Side chains at the interface of a WalR minibinder

The binder described here covered a largely helical surface of the bacterial transcriptional regulatory protein WalR. Aliphatic and aromatic side chains from helices and neighbouring strands formed a hydrophobic patch, with charged and polar residues around its rim. The 78-residue minibinder laid its second and third helices across this surface.

Target sequence: MTKKEIALLKLLIERRNEVVSREQILETVWGYDIYPSTRTVDNFILAFRKYFEVDPKIPQYFFSVRGVGYKFVCK

Starting binder sequence: MEEEIEEELKKRLKIYIKMAEQLIDEIKKRKPKKEHIKIYKLIIEDAKESVGKDPEVKKQAIEFASAFIEILKKLLKQ

The predicted pose of the binder on its target:
């Protein structure tokens, strides 16, 4: 797991139960200068589901919000 | 007062780190994918770096560790 993946994980947990847009993720984790495509963010979320969800196909923590971004849900 | 808050935040963070380490050890005993265990340990090592940081960083690390503990508990229940 890279430093960028850990940074994204921290961002989603810090803003738990809130939708964080793909743009906010890119700006916060990579900054304003140079950042990758949104596909990189999507691949990070797939990795989080692989490592942290009981069943990655039925996520209970890392949700997609179509057309917007991602949300970490925790009580 | 500020020193009491600082000491309490440090104590709480250390407790959560210890709890997460114990949960990771239990997961390792049951069903270790070594890659997953390594990743869980890296996350906890990152939280340990926050123990000596200012109160706001420790507060965020406590929230992080608390959420991580809940995930680990769910993995164990399977």
């Amino acid at each position: 797991m890279t430093k960028k993946e850990i940074a994204l994980l921290k961002l989603l947990i810090e803003r738990r139960n809130e939708v964080v847009s793909r743009e906010q993720i890119l700006e916060t984790v990579w900054g304003y200068d140079i950042y990758p495509s949104t596909r990189t963010v999507d691949n990070f979320i797939l990795a989080f589901r692989k490592y942290f969800e009981v069943d990655p196909k039925i996520p209970q923590y890392f949700f997609s919000v179509r057309g917007v971004g991602y949300k970490f849900v925790c009580k | 007062m500020e020193e009491e808050i600082e000491e309490e935040l440090k104590k709480r963070l250390k407790i959560y780190i210890k709890m997460a380490e114990q949960l990771i050890d239990e997961i390792k005993k049951r069903k270790p994918k070594k890659e997953h265990i390594k990743i869980y340990k890296l996350i906890i090592e990152d939280a340990k770096e926050s123990v000596g940081k200012d109160p706001e960083v420790k507060k965020q690390a406590i929230e992080f560790a608390s959420a991580f503990i809940e995930i680990l508990k769910k993995l164990l229940k399977q």

All structures and binding effects described here were predicted by computation, and none was measured. Each variant was compared with the parent sequence, meaning the best design up to that point, and every substitution was in the binder.

The first variant, His36Trp/Gln60Asn, ranked lower than the parent sequence. His36 on binder helix 2 had rested against target Tyr51, while Gln60 on helix 3 only grazed target Glu14. The variant could not be placed reliably on WalR, so neither substitution could be singled out as the cause.

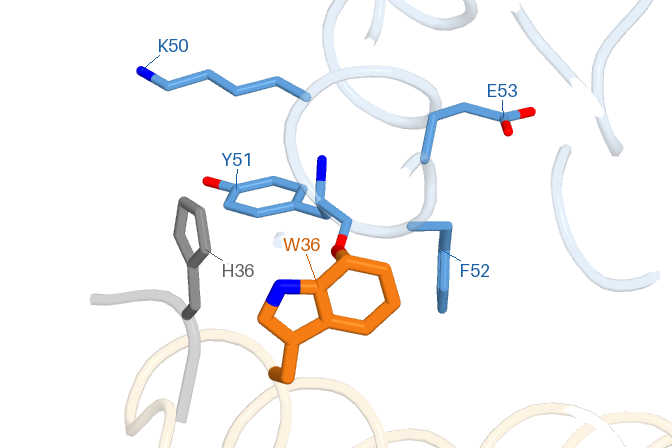
His36Trp near target Lys50, Tyr51 and Phe52, with the old side chain in gray, the new one in orange and target residues in blue. Only one of the repeated predictions is pictured each time, with dashes for its possible hydrogen bonds; the text goes by what most predictions agree on, which may be fewer bonds.

Ile71Lys, on helix 3, underperformed in silico. The isoleucine had sat among three target aromatics, Phe52, Tyr61 and Phe72, and the variant had no dependable binding geometry. Burying a charge among these rings would probably cost lysine its contact with water and offer little in return.

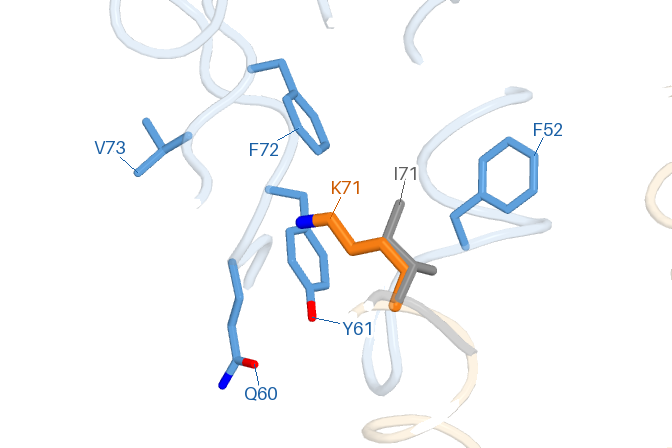
Ile71Lys in an overlay with target Phe52, Tyr61 and Phe72.

With Phe68Trp, predicted binding was reduced. This helix 3 phenylalanine had lain against target Phe52. Tryptophan kept the aromatic character, but its larger ring may not have fitted, although the modelled complex was too uncertain to confirm that.

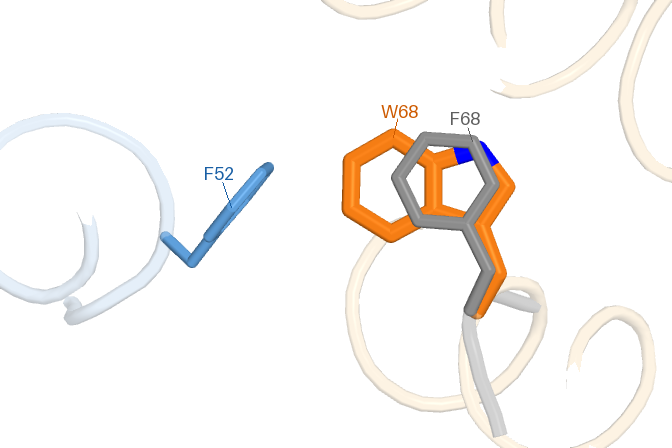
Phe68Trp beside target Phe52.

The double substitution Ile43Thr/Phe68Asp ranked worse. Both original side chains had touched target Phe52, and Ile43 on binder helix 2 also reached target Met1 and Leu9. No clear binding arrangement emerged. Two polar replacements plausibly suited the hydrophobic patch poorly, but their effects could not be separated.

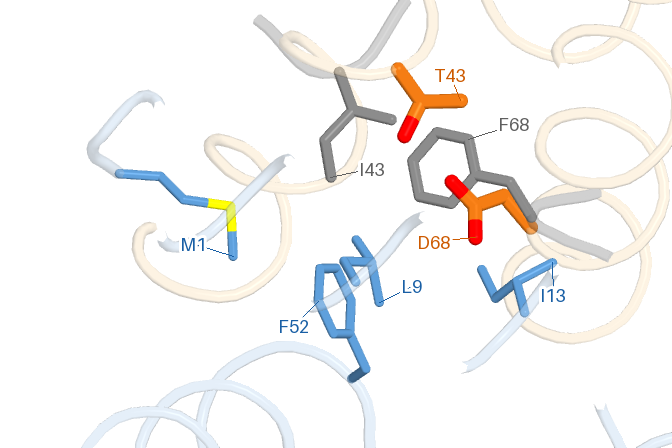
Ile43Thr/Phe68Asp in an overlay with target Met1, Leu9, Ile13 and Phe52.

Glu35Trp ranked below the parent sequence. The glutamate, on helix 2, had only brushed target Lys50 and Tyr51. Removing a negative charge near that lysine may have mattered, but the variant's placement was too doubtful to show what tryptophan did.

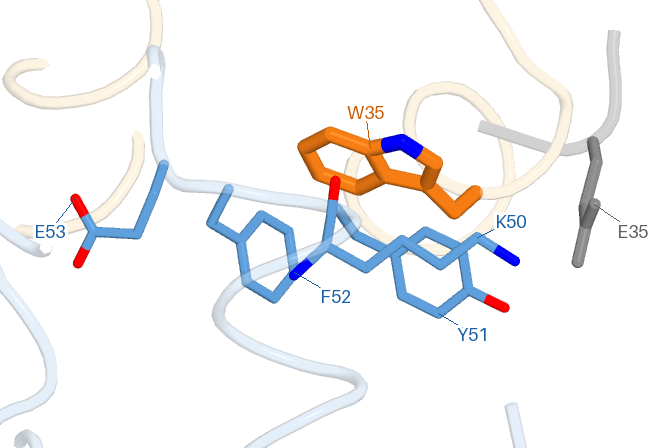
Glu35Trp in an overlay with target Lys50, Tyr51 and Glu53.

Combining Glu35Val/Asp46Asn reduced predicted binding. Asp46 on binder helix 2 had formed a salt bridge with target Lys10, so this variant neutralized two acids that lay near target lysines. Weaker charge pairing was a possible cause, though there was no trustworthy model of the new contacts.

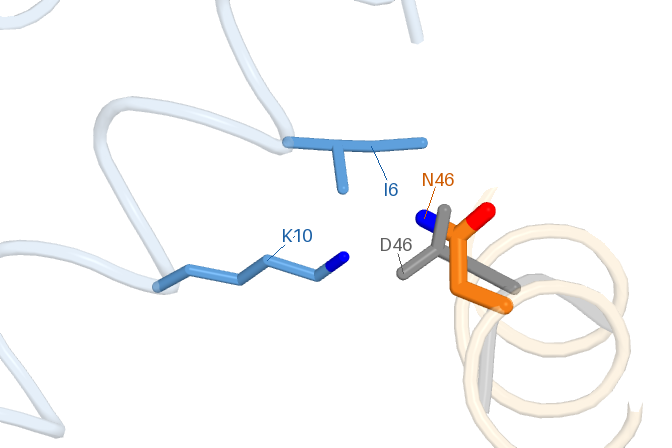
Asp46Asn in an overlay with target Ile6 and Lys10.

Asp46Tyr underperformed in silico. The variant found no well-defined position on WalR, and a bulky neutral ring could not have reproduced the salt bridge to target Lys10. The starting design remained the parent sequence.

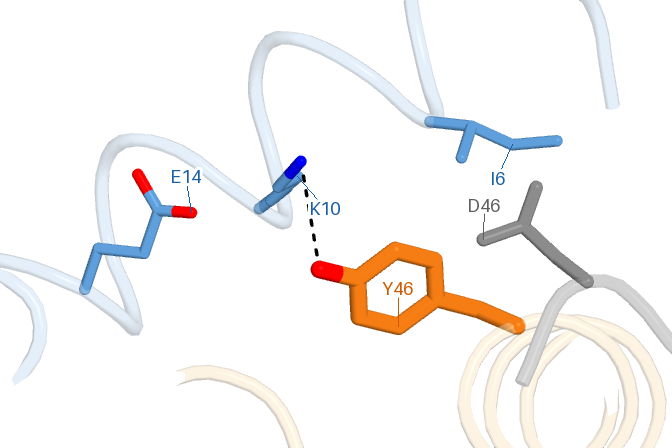
Asp46Tyr near target Ile6, Lys10 and Glu14.

Leu42Ala ranked far higher and was carried forward. This helix 2 leucine had made only glancing contact with target Met1, and alanine lay just as lightly against Met1 and Ile6. The gains appeared nearby, where binder Ile39 now reached target Phe52 and binder Asp46 met target Ile6. Trimming a peripheral side chain may have let the helix settle more snugly, which illustrates why a residue with little contact of its own can still matter.

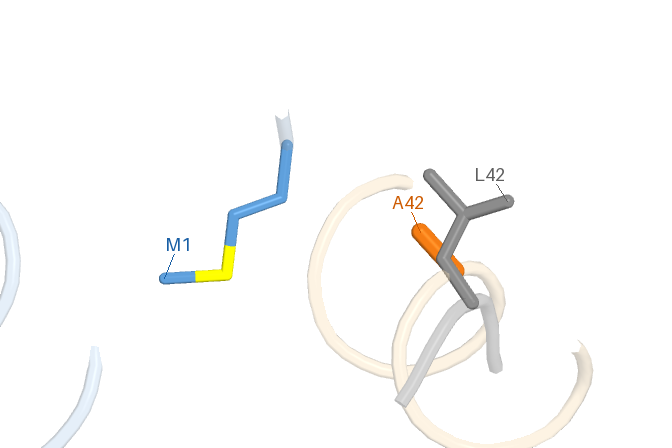
Leu42Ala beside target Met1.

Ala67Val/Ile71Met, both on helix 3, outperformed the parent sequence in silico, and both were kept. Their target partners stayed the same: Ile13 and Phe72 for position 67, and Phe52, Tyr61 and Phe72 for position 71. Target Phe52 gained contact with binder Phe68 and lost it with binder Ile39. The extra bulk of valine and the flexibility of methionine may have filled the patch more closely, but neither was tested alone.

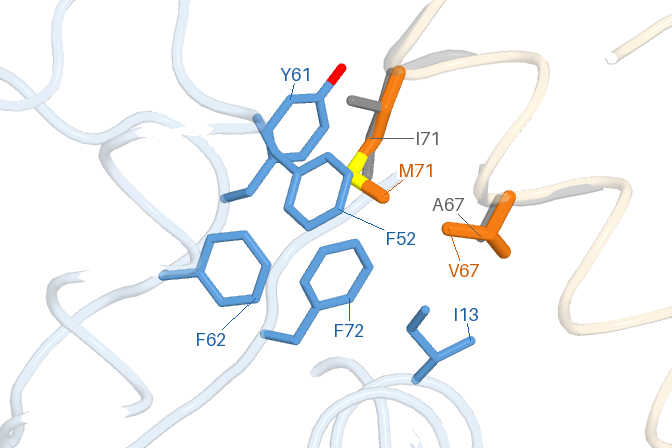
Ala67Val/Ile71Met among target Ile13, Phe52, Tyr61, Phe62 and Phe72.

Asp46Asn, this time on its own, ranked far worse. Aspartate had lain against target Ile6 and paired with Lys10, whereas asparagine held no consistent contact. Binder Glu35 also lost the salt bridge to target Lys50 and the hydrogen bond to Tyr51 that it made in the parent sequence. Because asparagine is nearly the same size as aspartate, the result pointed to the negative charge as the important feature.

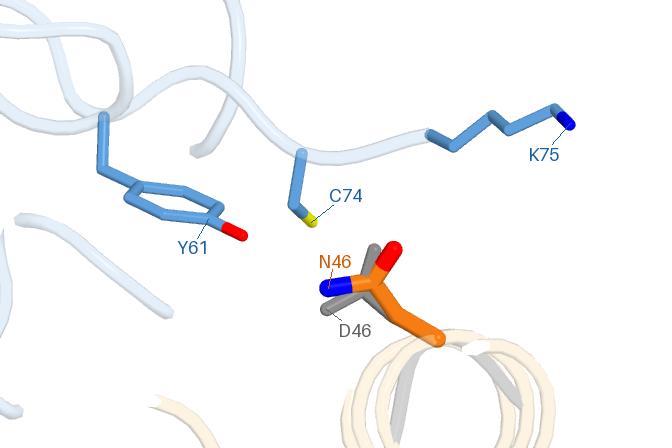
Asp46Asn in an overlay with target Tyr61, Cys74 and Lys75.

Ile39Phe improved predicted binding and joined the parent sequence. From helix 2, isoleucine had touched target Met1 and Tyr51, while phenylalanine spanned Thr2, Glu5, Ile6, Tyr51 and Phe52. Binder Ile43 shifted from target Met1 to Ile6, and binder Glu35 gave up its contacts with target Tyr51. The broad ring seemed to outweigh those losses by bridging two target helices.

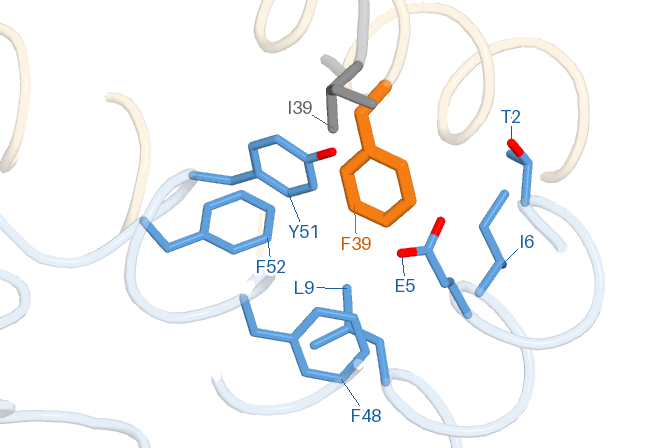
Ile39Phe among target Thr2, Glu5, Ile6, Tyr51 and Phe52.

Lys59Arg left predicted binding essentially unchanged and was not kept. Neither side chain at this helix 3 position engaged WalR consistently, so exchanging one positive charge for another had little to act on.

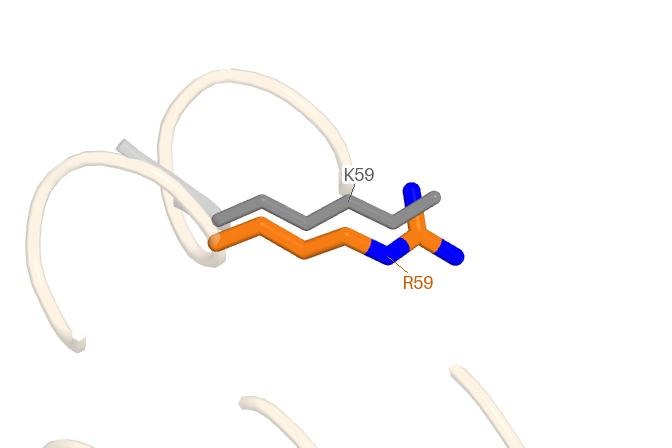
Lys59Arg, with no target residue close enough to be drawn.

The Ile43Tyr variant ranked about level with the parent sequence, which stayed in place. Tyrosine kept the contact with target Ile6 and added Leu9, and binder Leu72 reached target Phe52. However, binder Phe64 lost target Leu9 and binder Phe39 lost target Thr2. The larger side chain apparently redistributed the packing without a net gain.

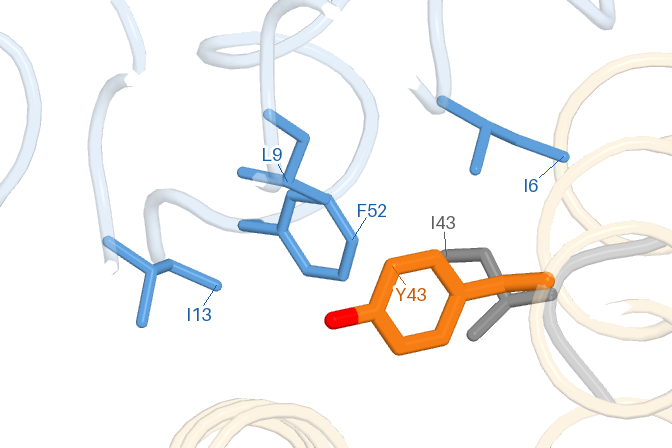
Ile43Tyr near target Ile6, Leu9, Ile13 and Phe52.

Phe39Tyr ranked lower. Tyrosine made a hydrogen bond to target Glu5 and touched Met1, but it lost target Thr2 and Ile6. Binder Ile43 also moved off target Ile6, toward Met1 and Phe52. The new hydrogen bond probably did not repay the altered packing and the cost of partly burying a hydroxyl group.

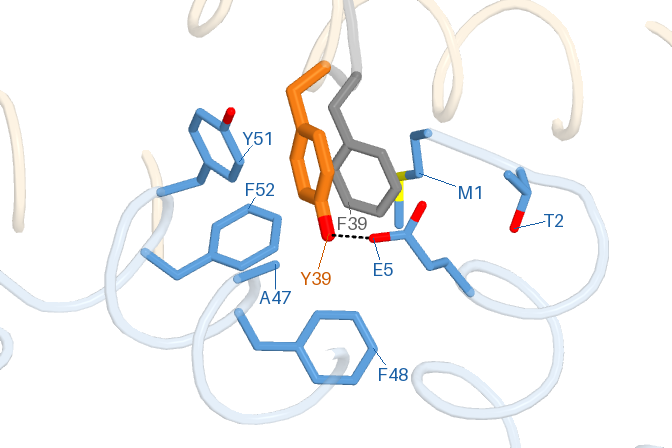
Phe39Tyr among target Met1, Thr2, Glu5, Tyr51 and Phe52.

For Asp46Ala/Leu75Met, predicted binding was greatly reduced. The binder sat differently on WalR. Its residue 46 left target Ile6 and Lys10 for Met1, Tyr51 and Phe52, while residue 75 on helix 3 moved from target Phe52 to Cys74. Losing the salt bridge fitted the earlier results at position 46, although the methionine may have contributed.

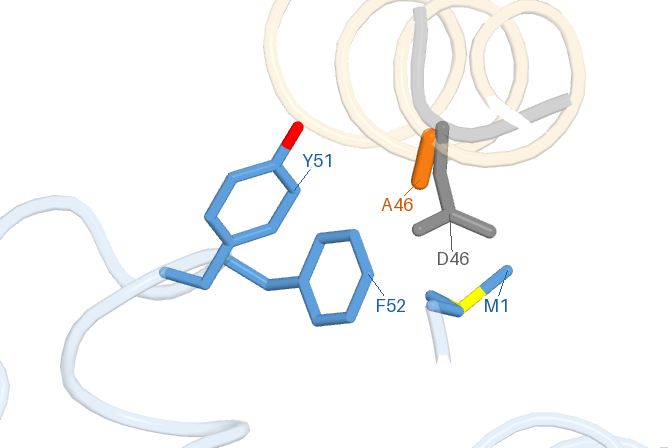
Asp46Ala in an overlay with target Met1, Tyr51 and Phe52.

Lys74Arg ranked much the same as the parent sequence and was set aside. Near the end of helix 3, both side chains donated a hydrogen bond to target Gln60 and leaned on Tyr61. Arginine added some packing against that glutamine, but either long, basic residue seemed adequate.

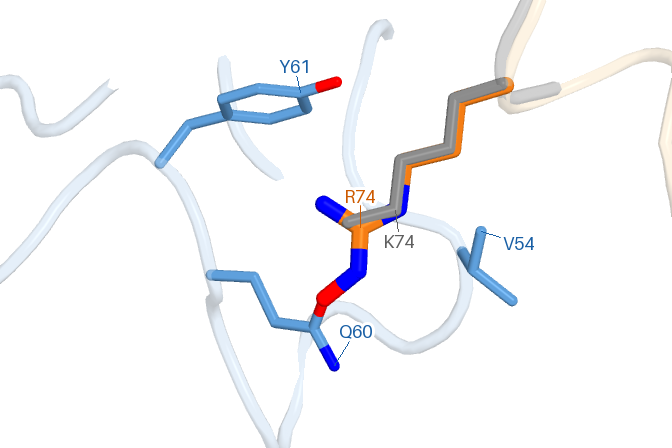
Lys74Arg near target Val54, Gln60 and Tyr61.

His36Val made no appreciable difference to the ranking and was not adopted. Histidine had contacted target Lys50 and Tyr51, and valine retained only the tyrosine. This suggested that neither the imidazole ring nor its contact with the lysine was essential.

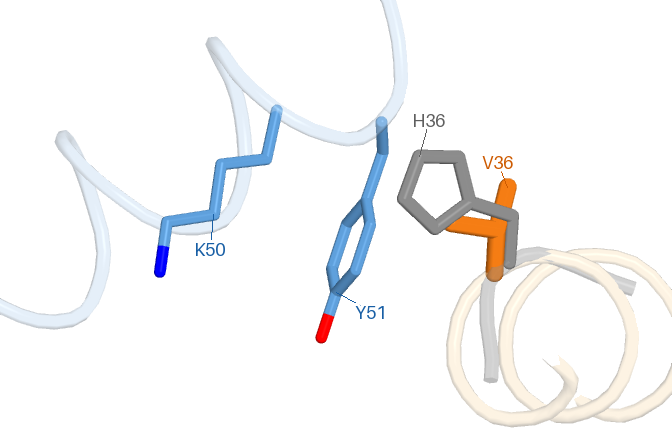
His36Val beside target Lys50 and Tyr51.

Tyr40Leu/Asp46Trp underperformed by a wide margin in silico. Tyr40 on binder helix 2 had hydrogen-bonded to the backbone of target Tyr51 and lain against Tyr51 and Phe52, whereas leucine made no lasting contact. Tryptophan touched target Lys10 but could not form the salt bridge. Binder His36 took over the backbone hydrogen bond, while binder Phe39 and Ile43 lost target Thr2 and Ile6, respectively. Each substitution removed a polar interaction, so either or both could have caused the drop.

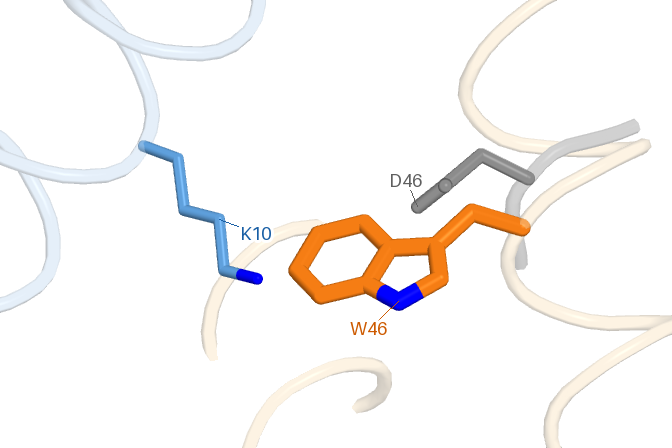
Asp46Trp in an overlay with target Lys10.

The best design overall carried Ile39Phe/Leu42Ala/Ala67Val/Ile71Met. It ranked far higher than the starting design, and its interface was predicted with confidence.

Final binder sequence: MEEEIEEELKKRLKIYIKMAEQLIDEIKKRKPKKEHIKFYKAIIEDAKESVGKDPEVKKQAIEFASVFIEMLKKLLKQ

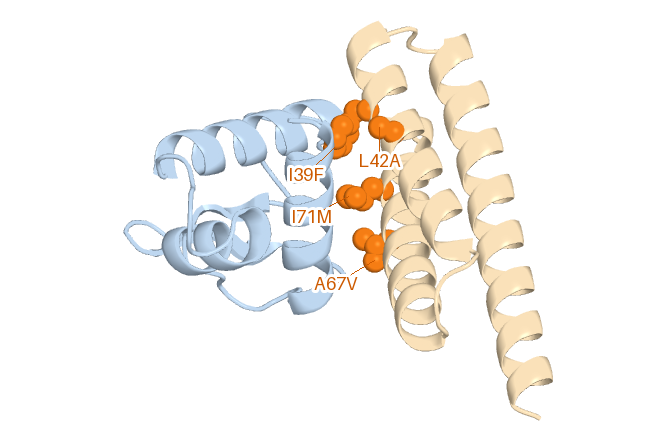
The whole final complex, with WalR in pale blue, the binder in pale orange and the side chains that differ from the start as orange spheres.

Taken together, the predictions favored close hydrophobic coverage of target Ile6, Leu9, Ile13, Tyr51, Phe52, Tyr61 and Phe72. On binder helix 2, that meant phenylalanine at 39, a small alanine at 42, and isoleucine or tyrosine at 43. On helix 3, it meant Val67 and Met71 as a pair, alongside the retained Phe64, Phe68 and Leu75.

At the rim, the clearest predicted preference was for a negative charge at binder position 46, opposite target Lys10. The best design also paired binder Glu35 with target Lys50 and binder Glu63 with target Arg16, and it kept the hydrogen bond from binder Tyr40 to the target backbone. The binder tolerated valine at 36 and arginine at 59 or 74. The predictions argued against neutralizing its Asp46, burying a charge at 71, adding a hydroxyl to Phe39, or placing tryptophan at 35 or 68.